The target was a TIGR01244 family phosphatase from Oceanospirillales.

Target sequence: MKYQALSPRYAVAPQIEPQDVTTIKSDGFSIVICNRPDGEVDGQPSADSIRAACEEAGLTFEFCPMTGPNADPADVARLRELLQGESKIFAYCRTGNRSSVFYQLAQE

Starting antibody Fv, with heavy (HC) and light (LC) chains each numbered sequentially: VH: QVQLVQSGAEVKKPGASVKVSCKASGYTNTFFLIQWVRQAPGQGLEWMGEISYPFGDTEYTENFKDRVTMTRDTSTSTVYMELSSLRSEDTAVYYCARATETLDGGRYFGVWGQGTLVTVSS VL: DIQMTQSPSSLSASVGDRVTITCGASENIRSYLNWYQQKPGKAPKLLIYGASNLADGVPSRFSGSGSGTDFTLTISSLQPEDFATYYCQNGWGGTLTFGQGTKVEIK

All structures and effects on binding were computed, and none was measured.

## Design 1

HC F55I + HC R107W caused a large decrease in predicted affinity relative to the starting Fv, the initial reference. HC Phe55, in CDR-H2, had packed against target Lys2, Tyr3, Gln4, Ala13 and Pro14, while HC Arg107, in CDR-H3, lay near the like-charged target Arg94. The variant could not be placed reliably, and the two edits' effects could not be separated.

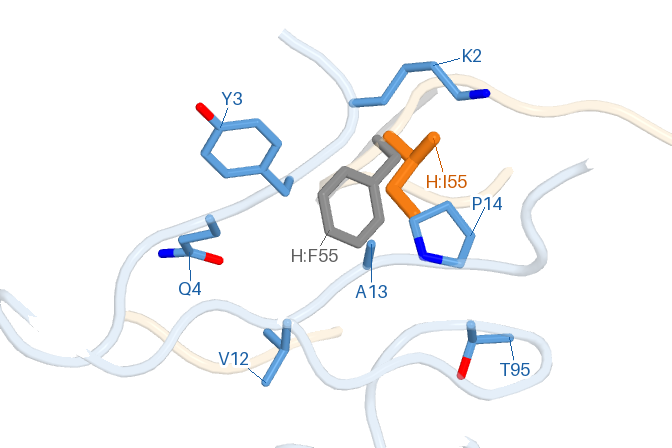
HC F55I overlaid on the reference pose near target Lys2, Tyr3, Gln4 and Pro14, with the old side chain gray, the new one orange and target residues blue. The close-ups each come from a single predicted structure, whose polar contacts are dashed; only those that persist from model to model count as bonds in the text.

## Design 2

LC G94Y left predicted affinity essentially unchanged. The CDR-L3 glycine had only grazed target Val41, whereas tyrosine packed against it. Extra contact with this loop apparently offered little, and the edit was not retained.

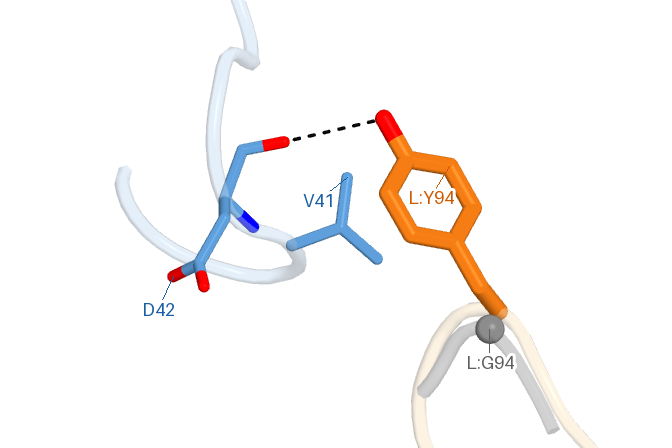
LC G94Y beside target Val41 and Asp42.

## Design 3

HC E101G + HC L103R + LC G93N was predicted to impair binding. In CDR-H3, Gly101 lost the glutamate's salt bridge to target Arg94 and hydrogen bond to Thr95. HC Arg103 left the leucine's site on target Met66, Pro69, Asn70 and Val101 to pack on Leu105 and pair with Glu108. LC Asn93 lost a marginal contact with target Glu40. The pose shifted, and new interactions, including a salt bridge from HC Glu59 to target Arg94, apparently did not compensate.

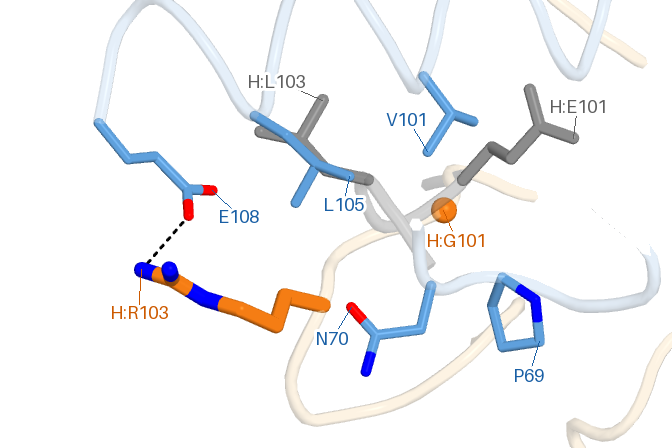
HC L103R + HC E101G with target Pro69, Val101, Leu105 and Glu108, the reference overlaid on the new pose.

## Design 4

Predicted affinity fell sharply with HC F55L + HC E101D + LC W92Q, and no dependable pose emerged. Leucine removed the aromatic ring at HC 55, and the shorter aspartate at HC 101 may have reached target Arg94 and Thr95 less easily. LC Trp92 had made no consistent contact. No single edit could be held responsible.

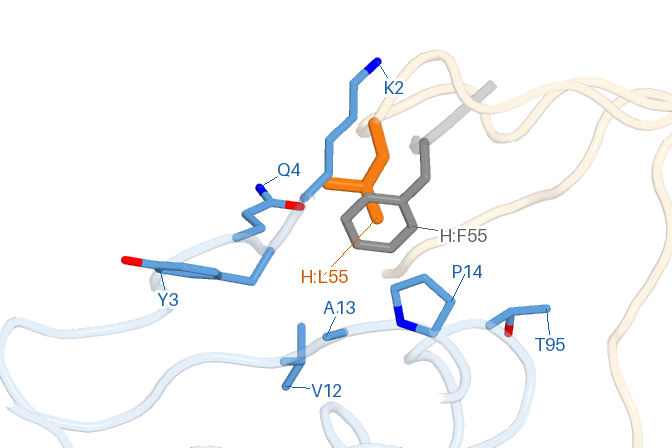
HC F55L with target Lys2, Tyr3, Gln4, Ala13 and Pro14.

## Design 5

HC L103D + HC R107Y + LC G94L was predicted to impair binding severely, leaving the pose uncertain. Aspartate introduced a charge where HC Leu103 had met a largely nonpolar surface around target Met66, Pro69 and Val101, a plausible penalty. Replacing HC Arg107 near target Arg94, or LC Gly94 near Val41, may also have contributed.

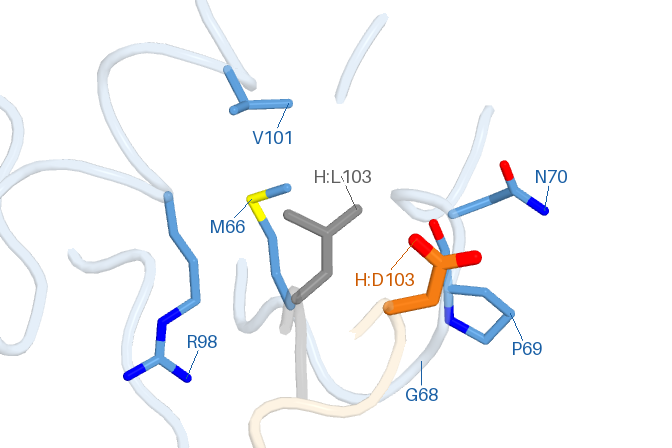
HC L103D overlaid on the reference pose near target Met66, Pro69 and Val101.

## Design 6

With HC P54Q + HC L103Q, predicted affinity decreased. HC Gln54 packed on and hydrogen-bonded to target Gln4, which proline had hardly reached. HC Gln103 exchanged the leucine's packing for a backbone hydrogen bond with target Thr67. The hydrogen bond from HC Glu101 to target Thr95 and the packing of HC Asp104 on Thr67 also disappeared, suggesting that a less secure CDR-H3 outweighed the new contacts.

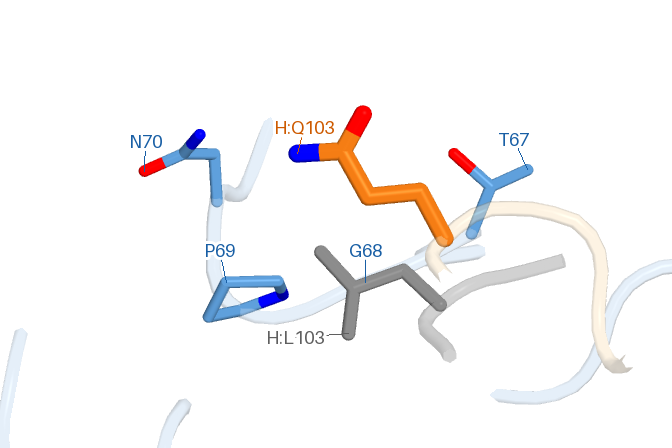
HC L103Q with target Thr67, Gly68, Pro69 and Asn70, the reference overlaid on the new pose.

## Design 7

HC F31W + HC D104F + HC G105N produced a steep drop in predicted affinity and no credible pose. HC Phe31, in CDR-H1, had nestled among target Gln4, Val12, Gly96, Asn97 and Ser100, where tryptophan may have been too bulky. The other edits enlarged CDR-H3 residues lying against target Thr67 and Gly68 (HC 104) or near Glu40 and Arg98 (HC 105), so the cause remained ambiguous.

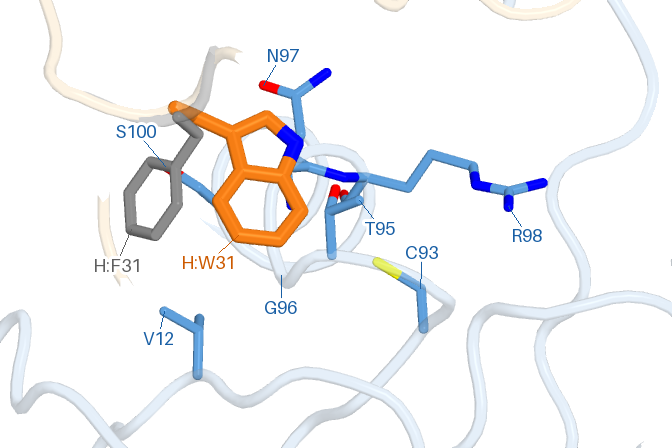
HC F31W overlaid on the reference pose near target Val12, Gly96, Asn97 and Ser100.

## Design 8

HC F55Q alone was predicted to impair binding greatly, and the Fv no longer adopted a reliable pose. A flexible, polar amide presumably could not replace the broad ring face that had covered the target's N-terminal residues, Ala13 and Pro14.

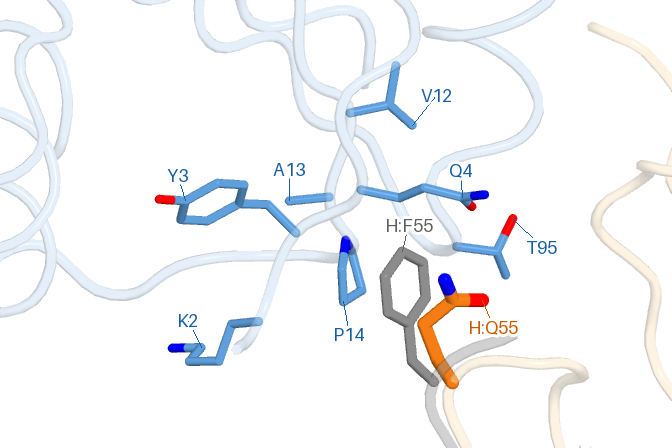
HC F55Q overlaid on the reference pose near target Tyr3, Gln4, Ala13 and Pro14.

## Design 9

HC P54K had no appreciable effect on predicted affinity and was not kept. Like glutamine in design 6, lysine packed on target Gln4 and formed a hydrogen bond with it. The cost of desolvating and ordering a long, charged side chain may have cancelled that gain.

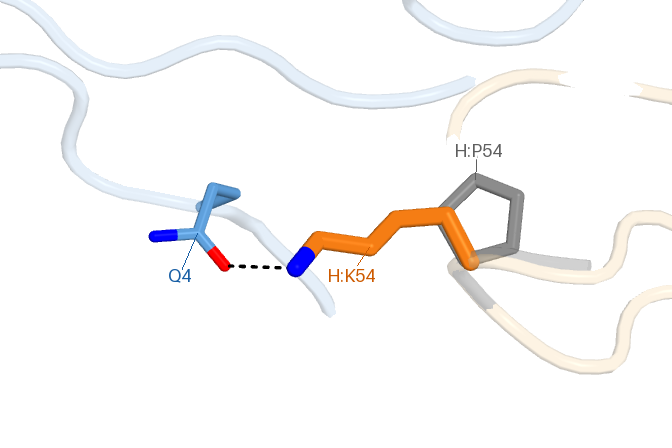
HC P54K beside target Gln4.

## Design 10

HC P54L increased predicted affinity, and this design became the reference. Leucine turned the proline's glancing contact with target Gln4, a strand residue, into steady packing. Since lysine had also packed there without benefit, the advantage probably lay in covering this surface with a nonpolar group.

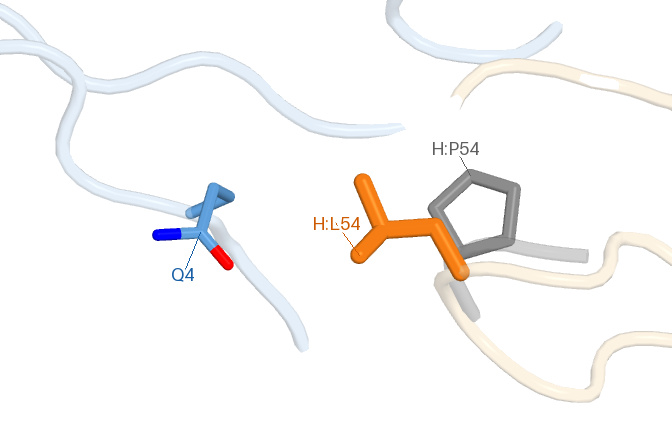
HC P54L beside target Gln4.

## Design 11

Against the new reference, HC F31W + HC L33F lowered predicted affinity drastically, with no trustworthy pose. Both edits enlarged CDR-H1 side chains, Phe31 having rested on target Val12, Gly96, Asn97 and Ser100, and Leu33 on Thr95. Together with design 7, this suggested little spare room, although F31W was isolated in neither.

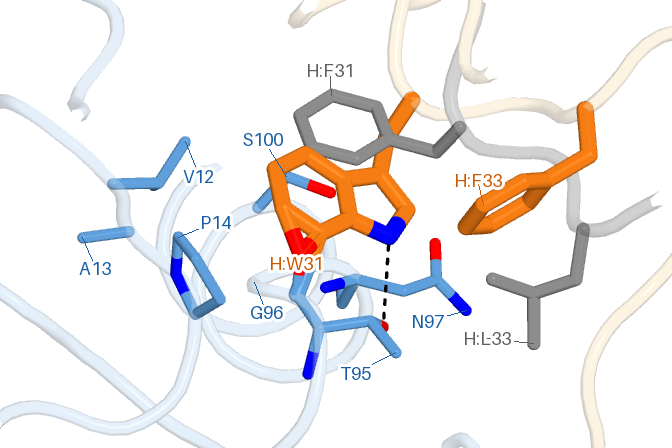
HC F31W + HC L33F with target Val12, Thr95, Gly96, Asn97 and Ser100.

## Design 12

A large decrease in predicted affinity followed HC F55L on its own, and the pose became indeterminate. In the reference, HC Phe55 packed on target Lys2, Tyr3, Gln4, Ala13 and Pro14 and made a backbone hydrogen bond with Lys2. Because nonpolar leucine fared poorly, as glutamine had, the site seemed to need the ring's size and flat shape as well as hydrophobicity.

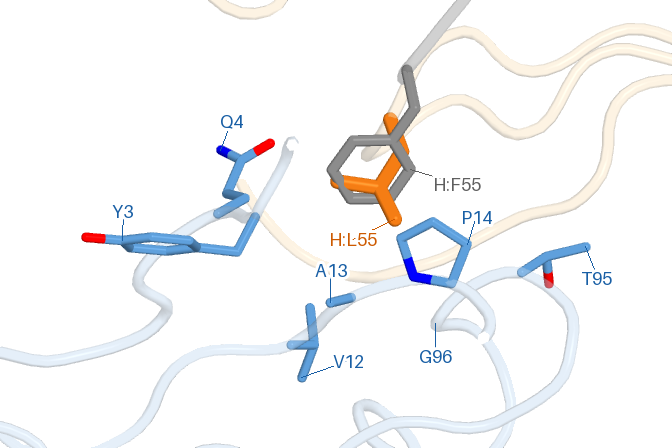
HC F55L with target Tyr3, Gln4, Ala13 and Pro14.

## Design 13

HC E50A was predicted to impair binding profoundly. It removed the CDR-H2 carboxylate that had formed a salt bridge with target Arg94, and no convincing pose remained. This single edit implicated the charge pair as an anchor, perhaps especially valuable with the positive HC Arg107 nearby.

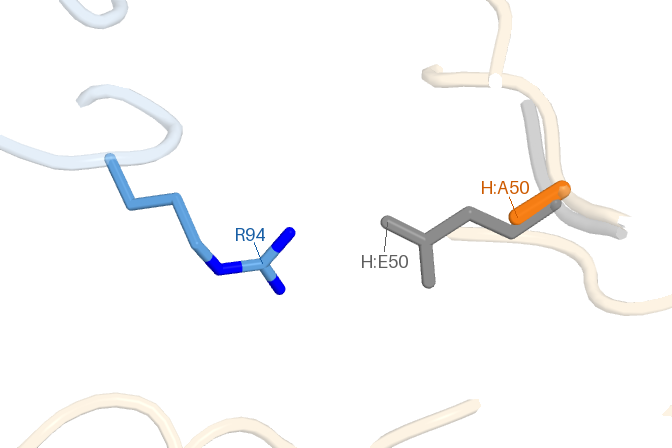
HC E50A overlaid on the reference pose near target Arg94.

## Design 14

HC D57T + LC W92F was predicted to improve binding, and both edits were carried forward. In the reference, HC Asp57 paired with target Lys2 and LC Trp92 packed on target Glu40. Afterwards, HC Thr57 only brushed target Pro14 and LC Phe92 had no persistent contact. These losses did not explain the improvement, which could not be assigned to either edit.

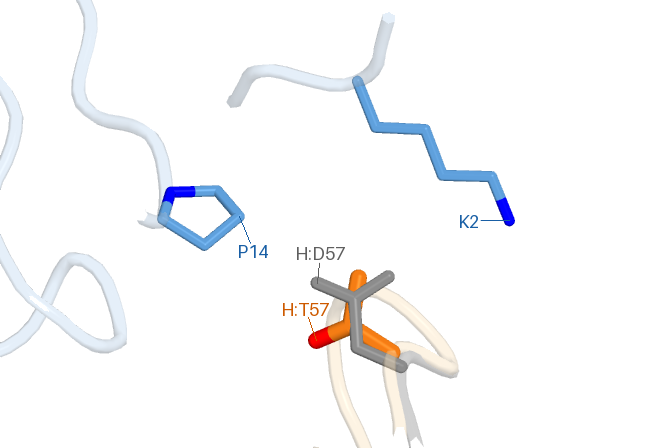
HC D57T with target Lys2 and Pro14.

## Design 15

Predicted affinity stayed about level with HC Y53F + HC T100I. Neither position, in CDR-H2 and CDR-H3 respectively, touched the target consistently before or after, in keeping with the neutral result. The reference was unchanged.

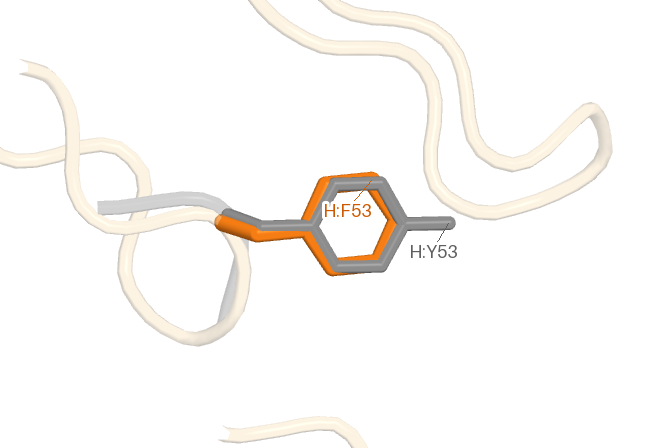
HC Y53F, with no target residue close enough to be drawn.

## Design 16

HC F31S + HC F55A + HC T57F greatly decreased predicted affinity. The pose shifted, and HC Phe57 took over the patch of target Lys2, Tyr3, Gln4 and Pro14 vacated by Phe55, while HC Ala55 made only faint contacts. HC Ser31 traded packing on target Gly96 and Asn97 for hydrogen bonds with Asn97 and Gln104. Despite some new contacts elsewhere, HC Leu54 left target Gln4, HC Glu101 lost its hydrogen bond to Thr95, and HC Leu103 left Met66. The patch thus appeared to attract an aromatic ring, but filling it from another position did not preserve the wider interface.

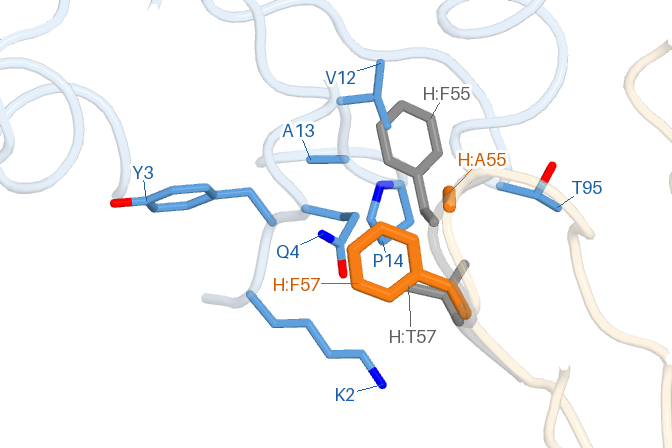
HC F55A + HC T57F with target Lys2, Tyr3, Gln4 and Pro14, the reference overlaid on the new pose.

## Design 17

HC T100I + HC G110D + LC Y32H raised predicted affinity, making this design the reference. None of these CDR-H3 and CDR-L1 positions contacted the target steadily, before or after, although LC Phe92 now packed on target Glu40. An indirect effect on loop conformation was possible. HC T100I had been part of a neutral pair in design 15, but no edit's individual contribution was established.

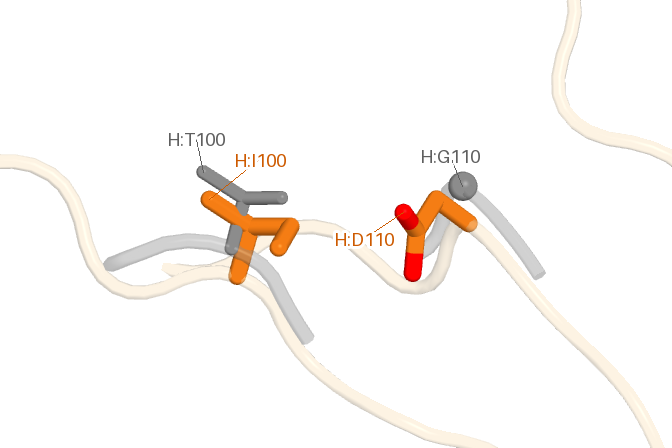
HC T100I + HC G110D, with no target residue near enough to be shown.

## Design 18

HC F31S + HC E50D + HC L54H was predicted to impair binding heavily and yielded no well-defined pose. Serine removed the ring lying on target Val12, Gly96, Asn97 and Ser100, aspartate shortened the side chain reaching Arg94, and histidine replaced the leucine on Gln4. Any of these could have contributed, and none was adopted.

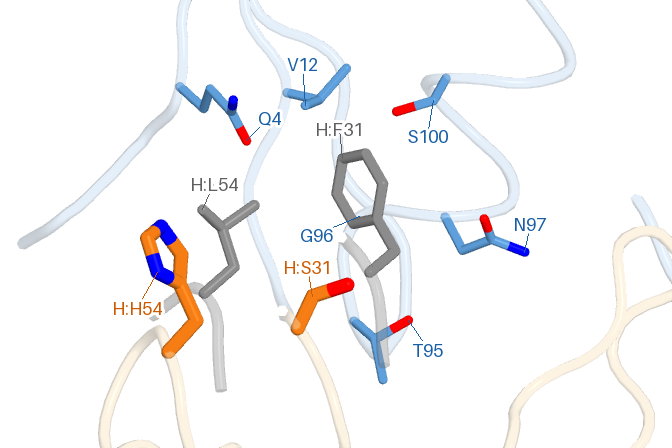
HC F31S + HC L54H with target Gln4, Val12, Gly96, Asn97 and Ser100.

## Final design and interface preferences

Design 17 was the best overall, with a confidently modelled interface and far higher predicted affinity than the starting Fv. It carried HC P54L + HC D57T + HC T100I + HC G110D + LC Y32H + LC W92F.

Final sequence: VH: QVQLVQSGAEVKKPGASVKVSCKASGYTNTFFLIQWVRQAPGQGLEWMGEISYLFGTTEYTENFKDRVTMTRDTSTSTVYMELSSLRSEDTAVYYCARAIETLDGGRYFDVWGQGTLVTVSS VL: DIQMTQSPSSLSASVGDRVTITCGASENIRSHLNWYQQKPGKAPKLLIYGASNLADGVPSRFSGSGSGTDFTLTISSLQPEDFATYYCQNGFGGTLTFGQGTKVEIK

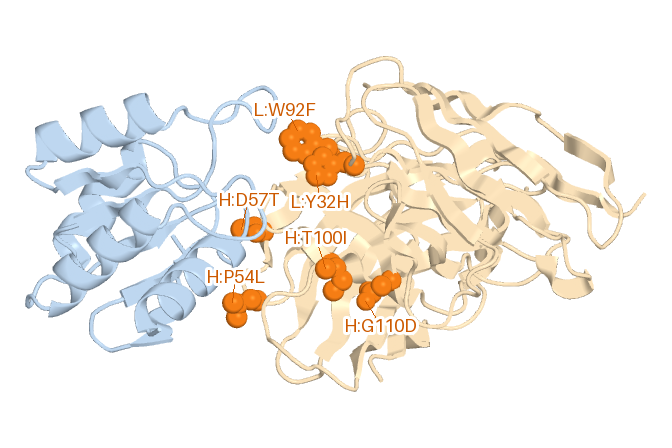
The final complex, with the target pale blue, the binder pale orange and side chains differing from the start as orange spheres.

The predictions favored a heavy-chain interface with two anchors supported by single edits: phenylalanine at HC 55, over target Lys2, Tyr3, Gln4 and Pro14, and glutamate at HC 50, paired with target Arg94. HC Glu59 and Glu101 also bridged to Arg94, and Glu101 hydrogen-bonded to Thr95. At HC 54, nonpolar leucine on target Gln4 was preferred to proline or lysine.

Evidence from combined edits further favored keeping HC Phe31 against target Val12 and Gly96 to Ser100, HC Leu33 on Thr95, and hydrophobic HC Leu103 on Pro69 and Val101. The predictions argued against nonaromatic residues at HC 55, removal or shortening of the glutamates at HC 50 and 101, resizing of HC Phe31, and polar or charged residues at HC 103. New hydrogen bonds or salt bridges did not offset lost packing in the designs that made that exchange.